# Shaping a helical minibinder against KhpA

The target was the bacterial RNA-binding protein KhpA, and the starting design was a 67-residue minibinder with two helices. All structures and binding outcomes here came from computation, and none was measured.

Target sequence: MQDADKVFLEYVVKALVDNPNDVKLDRTVDEMGVLISLTVNPADMGKIIGRMGNTAKAIRTLLRIIGMKNNARVNLKINEPEGGMRPESRPVNGEMATKTVDQAMEDLKGI

Starting design: QKLSEEEKLEEIVKLLKLYEEFQEELFDKLEKIGENNPEKIKKLEEKNEKFEKEFEARLIFLILINQ

Predicted structure:
């Protein structure tokens, strides 16, 4: 009934925040693709943005990959209560690996 | 591969929480190092780049490979 990009985002965001009942998603489609506007409780903005905006970056990566599956361009707008802008991150070229996320975490801890 | 849709969503949530934990640890280490050890800073940045690539690869596996 709902589109996969919105369903996945809603599930993930509600799992990350303390006030899941305040999560609102608005999905629109135009010539440029899909736009999902996300609103969360202001107390949860930090959980969605993350340090240096990295959680928001990870969520945008998730949506980009879902868009690839559905042959759609999916854009995320996080509705901020007031102020604050984040610069766009550059994409990185990835290689497939099945076990290396846990290894990267262990490598970090060794420093 | 044979994961249900809900199992895939749970795995994605776990990956995002692991990503957040990695970023917290990375930032804490960067704060402690400061400017007086550029080789450690470069090493941490390289590990972050690797982590970012593996995170994306895992998401691609879960979502696009659809096993």
């Amino acid at each position: 009934m709902q589109d996969a990009d919105k369903v996945f985002l809603e599930y993930v965001v509600k799992a990350l925040v303390d006030n899941p009942n305040d999560v609102k998603l608005d999905r629109t489609v135009d010539e440029m693709g899909v736009l999902i506007s996300l609103t969360v409780n202001p107390a949860d903005m930090g959980k969605i943005i993350g340090r240096m905006g990295n959680t928001a970056k990870a969520i945008r990566t998730l949506l980009r990959i879902i868009g690839m599956k559905n042959n759609a361009r999916v854009n995320l707008k996080i509705n901020e209560p007031e102020g604050g802008m984040r610069p766009e991150s550059r994409p990185v070229n990835g290689e497939m690996a099945t076990k290396t996320v846990d290894q990267a975490m262990e490598d970090l801890k060794g420093i | 591969q044979k994961l249900s849709e809900e199992e895939k969503l749970e795995e994605i949530v776990k990956l995002l929480k692991l990503y957040e934990e990695f970023q917290e640890e990375l930032f804490d280490k960067l704060e402690k190092i400061g400017e007086n050890n550029p080789e450690k800073i470069k090493k941490l940045e390289e590990k972050n780049e690797k982590f970012e690539k593996e995170f994306e690869a895992r998401l691609i596996f879960l979502i696009l490979i659809n096993q």

The binder's helix 1 laid Leu9, Ile12, Val13 and Leu16 against a hydrophobic surface that included the target's Phe8, Tyr11, Val12 and Ala58. Farther along, its Glu24 and Asp28 formed salt bridges with the target's Arg51. On helix 2, Leu59, Ile60, Ile63 and Leu64 gathered around the target's Ile65. Both helices also met the target's C-terminal segment, including Val101 and Leu108.

Each design added binder mutations to the current lead, initially the starting design, and was compared with it.

## Helix 2 and the surface around the target's Ile65

The first design combined D28N, E56A, R58K and L64S, and its predicted affinity was much lower. No reliable pose emerged, so only the old contacts offered clues. Binder Asp28 and Glu56 had paired with the target's Arg51 and Arg64, and both replacements were neutral. Serine was also small and polar where Leu64 had covered the target's Ile65, Met68 and Lys69. Arg58 had only grazed the target.

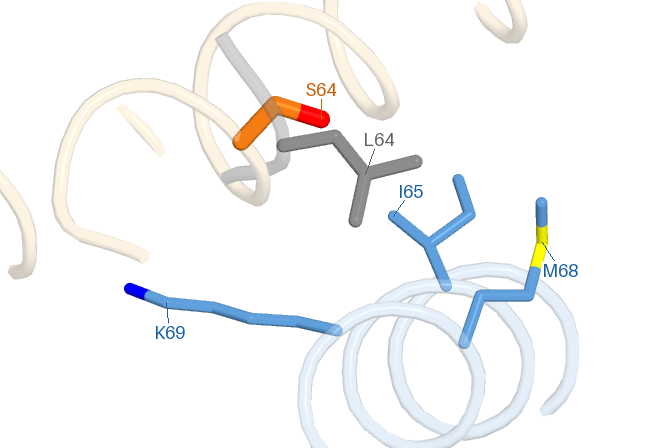
L64S, overlaid on the earlier pose beside the target's Ile65, Met68 and Lys69, with the old side chain gray, the new one orange and target residues blue. The close-ups each come from a single predicted structure, whose polar contacts are dashed; the discussion ignores those that don't recur across predictions.

Next came L26Q, K29R, E56P and A57L, which together were predicted to weaken binding greatly. The binder's placement became uncertain. Its Leu26 and Lys29 had rested on the target's Leu108, and its Ala57 on Met96. Proline at 56 was a natural suspect, since it removed the charge facing the target's Arg64 and lacks the backbone NH that a helix needs for hydrogen bonding.

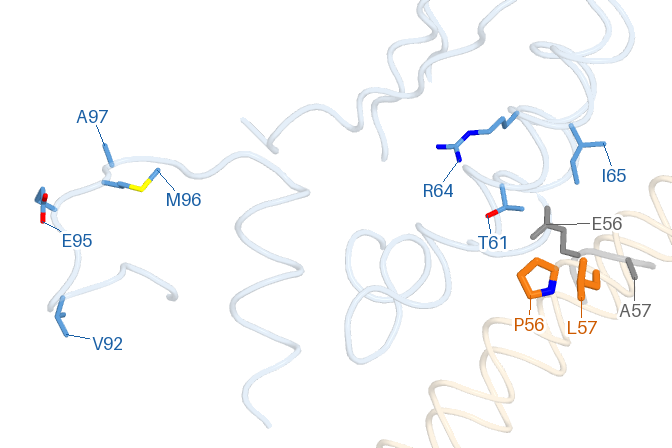
E56P and A57L near the target's Thr61, Arg64, Ile65 and Met96.

With Q23T, E54N, I63F and L64Q, predicted affinity was lower. Binder Thr23 kept the hydrogen bond to the target's Asn54, and Phe63 reached the target's Phe8 and Leu62 while leaving Ile65. However, binder Asn54 lost the contact with the target's Thr100, and Gln64 found no steady partner. These losses may have outweighed the phenylalanine's new reach.

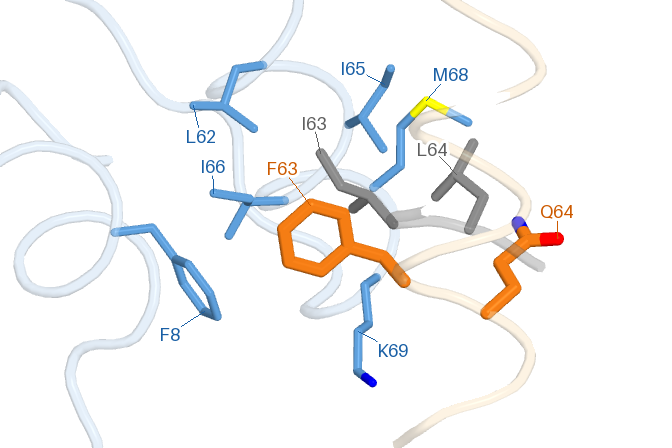
I63F and L64Q among the target's Phe8, Leu62, Ile65, Ile66, Met68 and Lys69.

A design carrying V13T, E20D, E56Q and L59Q had far lower predicted affinity and no dependable pose. Binder Val13 had nestled against the target's Tyr11, Val12 and Ala15, and Leu59 against Thr61, Leu62 and Ile65. Burying polar groups there without hydrogen-bond partners would probably be costly. Position 56 again lost its charge, while Glu20 had made little contact to lose.

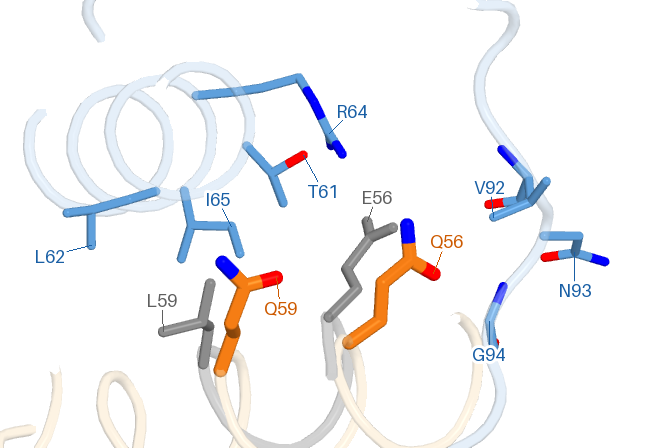
L59Q and E56Q, overlaid on the earlier pose near the target's Thr61, Leu62, Arg64 and Ile65.

## The hydrophobic centre and its charged borders

The pair L16A and L44I was predicted to weaken binding sharply, and the complex could not be modelled with confidence. Binder Leu16 had spanned the target's Val12 and Ala58, so alanine plausibly left a cavity. The change at 44, beside the target's Ile111, preserved size and hydrophobicity but could not be ruled out.

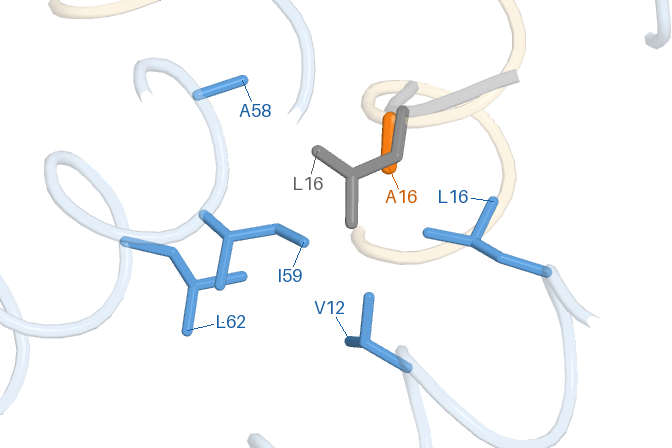
L16A facing the target's Val12, Leu16, Ala58, Ile59 and Leu62.

Y19F, D28P, A57G and I63L followed, and predicted affinity fell a long way, with no trustworthy pose. Proline and glycine both tend to destabilize helices, and D28P also removed a salt bridge to the target's Arg51. That made it hard to judge the milder mutations, at binder Tyr19 beside the target's Asn54 and Ala58, and at Ile63 beside Ile65, Ile66 and Lys69.

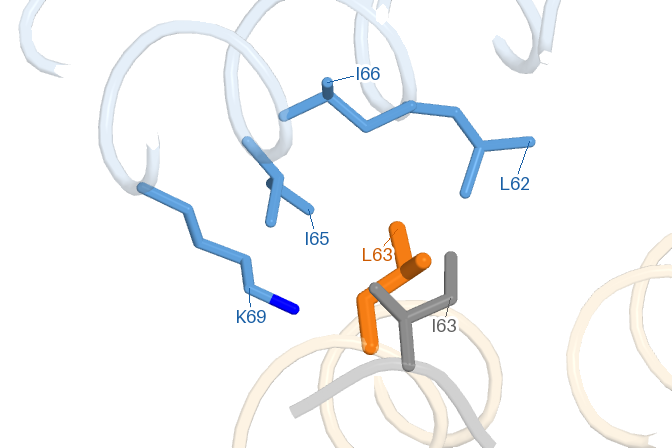
I63L next to the target's Leu62, Ile65, Ile66 and Lys69.

Combining L9M with L59P also gave much lower predicted affinity and an unresolved binding mode. Methionine remained hydrophobic where binder Leu9 had met the target's Phe8 and Tyr11. Proline seemed the likelier cause, since it could distort helix 2 just where Leu59 had sat against the target's Leu62 and Ile65.

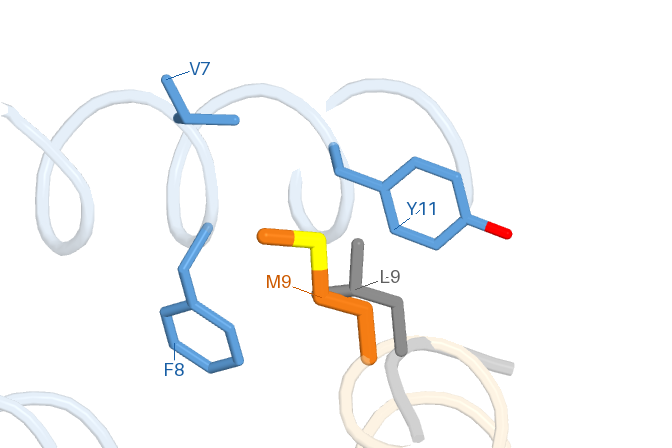
L9M beside the target's Val7, Phe8 and Tyr11.

For I12E with E52D, the prediction was far weaker binding, again without a settled pose. Binder Ile12 had touched the target's Phe8 and Leu62, neither of which could compensate a buried carboxylate. Aspartate at 52 kept the charge that had paired with the target's Lys57, though with a shorter reach.

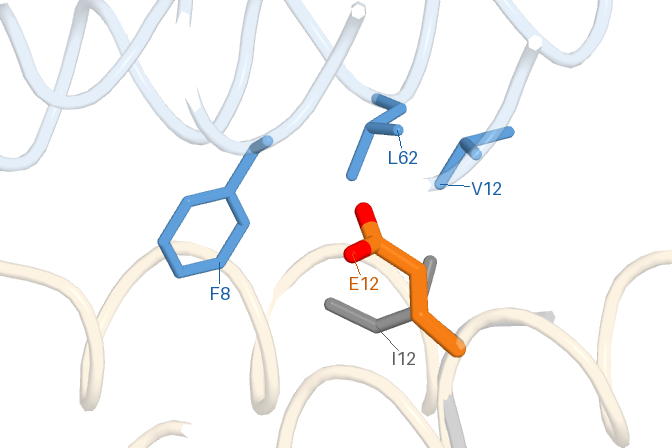
I12E, overlaid on the earlier pose among the target's Phe8, Val12 and Leu62.

The set L18I, E20A, E52R and E56D lowered predicted affinity steeply. Here the binder shifted. Its Ile18 no longer held the target's Val101, and its Phe22, Glu25 and Leu26 all left the target's Leu108. Binder Arg52 hydrogen-bonded to the target's Thr61, but the salt bridges from 52 to Lys57 and from 56 to Arg64 were gone. Aspartate's shorter side chain may explain the latter loss. Ala20, like the glutamate before it, only brushed the target's Thr55. The starting design remained the current lead.

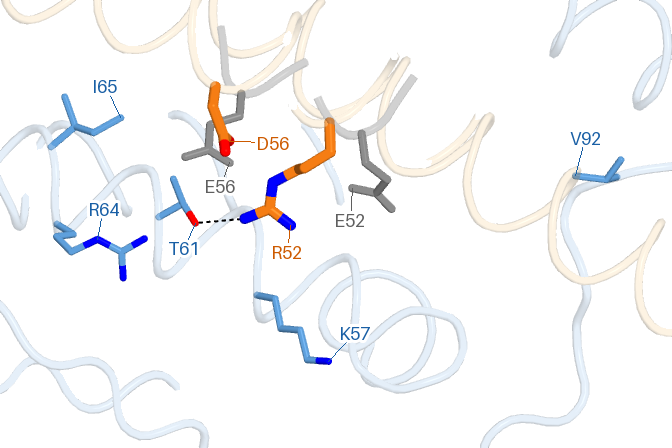
E56D and E52R near the target's Lys57, Thr61 and Arg64.

## Around the target's Asn54 and Lys69

The next design carried Y19H, Q23M, K50E and L64F, and its predicted affinity was higher. Binder His19 retained the contacts with the target's Asn54 and Ala58, while Met23 stayed against Asn54 without the old hydrogen bond. Glu50 gained a salt bridge to the target's Lys99, although it also lay near the like-charged Asp107. Phe64 gave up the target's Ile65 but lay against Met68 and Lys69, whose long side chains can suit an aromatic face.

Elsewhere, binder Ile63 reached the target's Phe8 and Leu62, and Lys29 reached Ile111, while the salt bridge from Glu52 to the target's Lys57 disappeared. No single mutation could be credited, and all four were carried forward in the current lead.

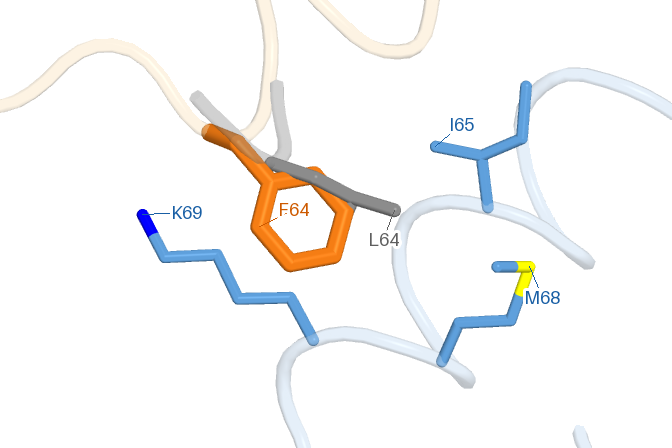
L64F beside the target's Ile65, Met68 and Lys69.

Adding E10Y, E25Y, E50V and I63W was predicted to weaken binding severely, leaving no credible pose. Binder Ile63 had been enclosed by the target's Phe8, Leu62, Ile65, Ile66 and Lys69, where tryptophan may have been too bulky. Valine at 50 could not keep the salt bridge to the target's Lys99. The tyrosines replaced glutamates that had skimmed the target's Tyr11 and rested on its Leu108.

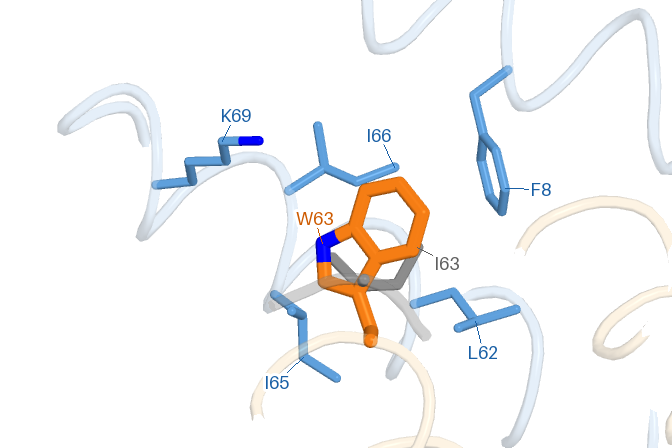
I63W among the target's Phe8, Leu62, Ile65, Ile66 and Lys69.

K17L with I63Q produced much lower predicted affinity, and the binder could not be placed reliably. Leucine seemed chemically compatible with the target's Leu16, which binder Lys17 had touched. Glutamine at 63 put an amide into largely nonpolar surroundings, making it the more plausible cause.

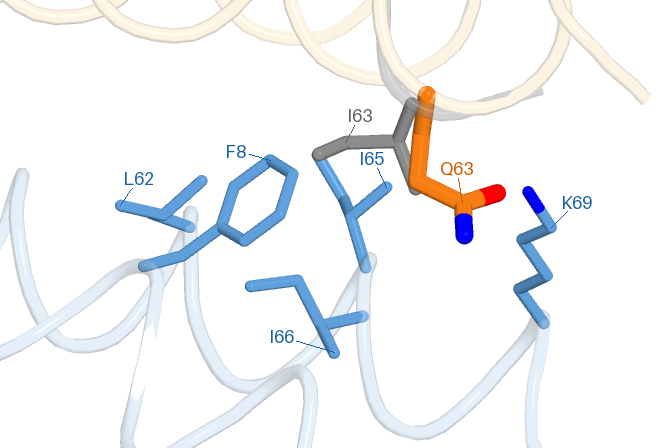
I63Q, overlaid on the earlier pose among the target's Phe8, Leu62, Ile65, Ile66 and Lys69.

E20Q and F27Y together were predicted to strengthen binding. Where binder Glu20 had hardly met the target, Gln20 settled against the target's Thr55 and hydrogen-bonded to both that residue and the backbone of Lys47. An amide can donate hydrogen bonds, which the carboxylate and alanine side chains modelled earlier could not. Binder Tyr27 preserved the aromatic contact with the target's Arg51 and Met52, and Glu56 regained contact with Thr61. The new hydrogen bonds offered a likely explanation, though neither mutation was tested alone. This design became the current lead.

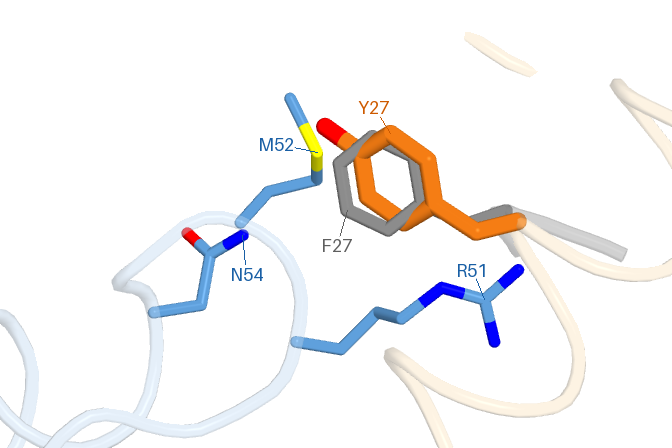
F27Y near the target's Arg51, Met52 and Asn54.

## The target's C-terminal segment and Leu62

With K40R and E54I, predicted affinity was essentially unchanged, so neither was kept. Binder Arg40 added a hydrogen bond to the backbone of the target's Ile111, and Ile54 extended its contact from the target's Lys99 to Ala97, Thr100 and Val101. Meanwhile, binder Leu18 lost the target's Met105 and Lys47 lost Asp107. Gains and losses along this segment may have cancelled.

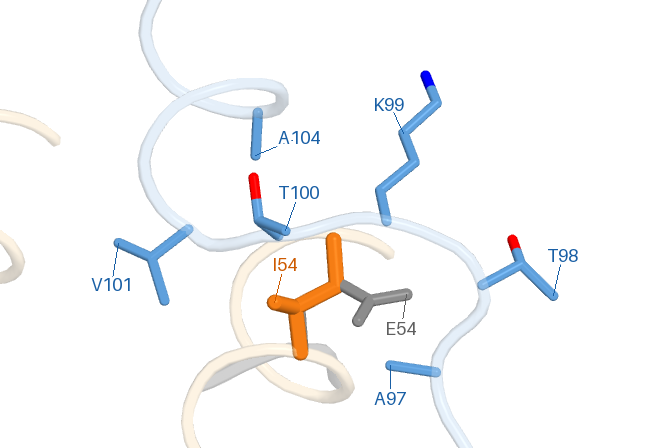
E54I beside the target's Ala97, Thr98, Lys99, Thr100 and Val101.

E25A and R58K came next, and predicted affinity was lower. Binder Ala25 scarcely reached the target's Leu108, suggesting that glutamate's carbon chain had provided useful cover. Lys58 made only a glancing contact with the target's Val101, where arginine had made no steady one. Binder Leu18, Lys29 and Ile63 also lost the target's Met105, Lys109 and Leu62, respectively. The current lead stayed in place.

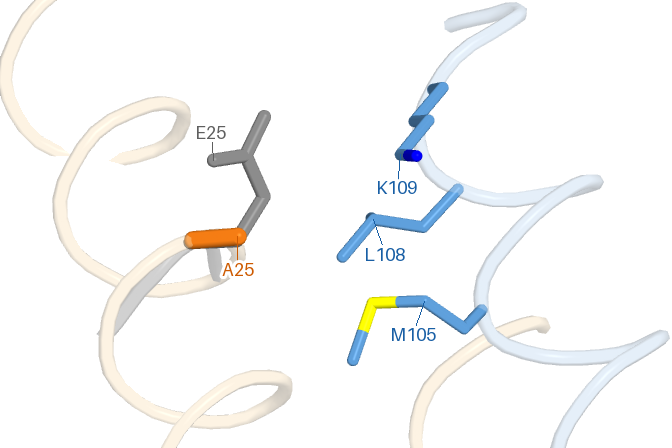
E25A near the target's Met105, Leu108 and Lys109.

E5N and L59M left predicted affinity about the same and were not adopted. Binder Asn5 lost the contact that glutamate had made with the target's Phe8, while Met59 preserved those with Leu62 and Ile65. Unlike glutamine or proline, methionine is both hydrophobic and comfortable in a helix, which may explain why it was tolerated.

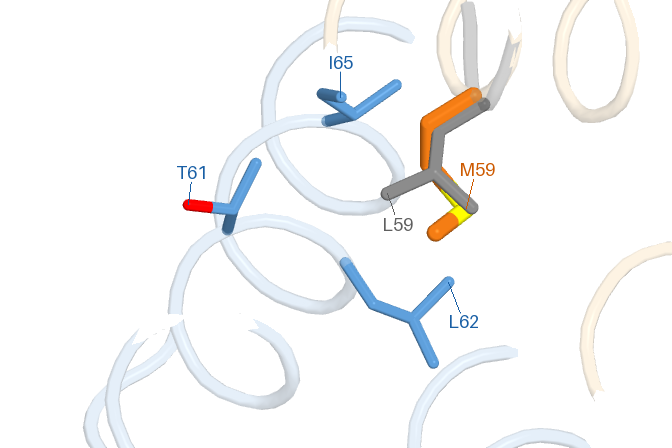
L59M beside the target's Thr61, Leu62 and Ile65.

## What KhpA asks of a binder

The best design overall carried Y19H, E20Q, Q23M, F27Y, K50E and L64F. Its predicted affinity was far higher than that of the starting design, and its interface was modelled with confidence.

Final design: QKLSEEEKLEEIVKLLKLHQEFMEELYDKLEKIGENNPEKIKKLEEKNEEFEKEFEARLIFLIFINQ

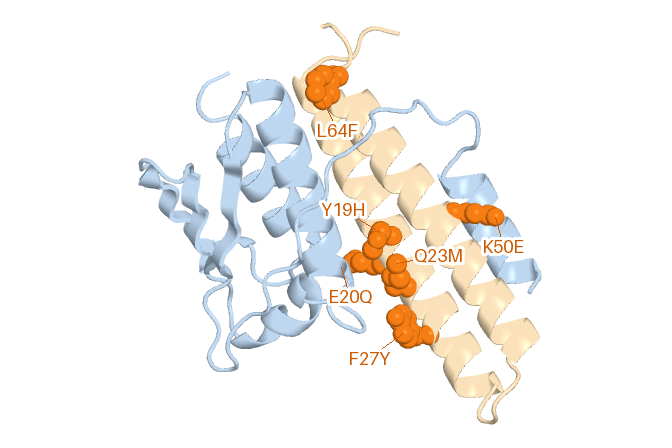
The final complex, with the target pale blue, the binder pale orange and the side chains that differ from the start as orange spheres.

Because mutations came in groups, preferences at single positions remained inferences. The predictions favored a hydrophobic centre, with binder positions 9, 12, 13 and 16 covering the surface around the target's Phe8 and Val12, and 59, 60 and 63 covering that around Leu62 and Ile65. Leucine or methionine served at 59 and phenylalanine suited 64. Every design that replaced Ile63 had lower predicted affinity.

Around that centre, the predictions favored a hydrogen-bonding glutamine at binder position 20 facing the target's Thr55, acidic residues at 24 and 28 and an aromatic ring at 27 beside Arg51, and glutamate at 56 reaching Arg64. Binder positions 22, 25 and 26 appeared to need enough length to cover the target's Leu108. Extra contacts elsewhere on that C-terminal segment brought no clear benefit, and the salt bridge from binder Glu50 was absent from the final model.

The predictions disfavored designs that put polar, charged or much smaller side chains in the hydrophobic centre, introduced proline or glycine into the helices, or gave up the salt bridge to the target's Arg64.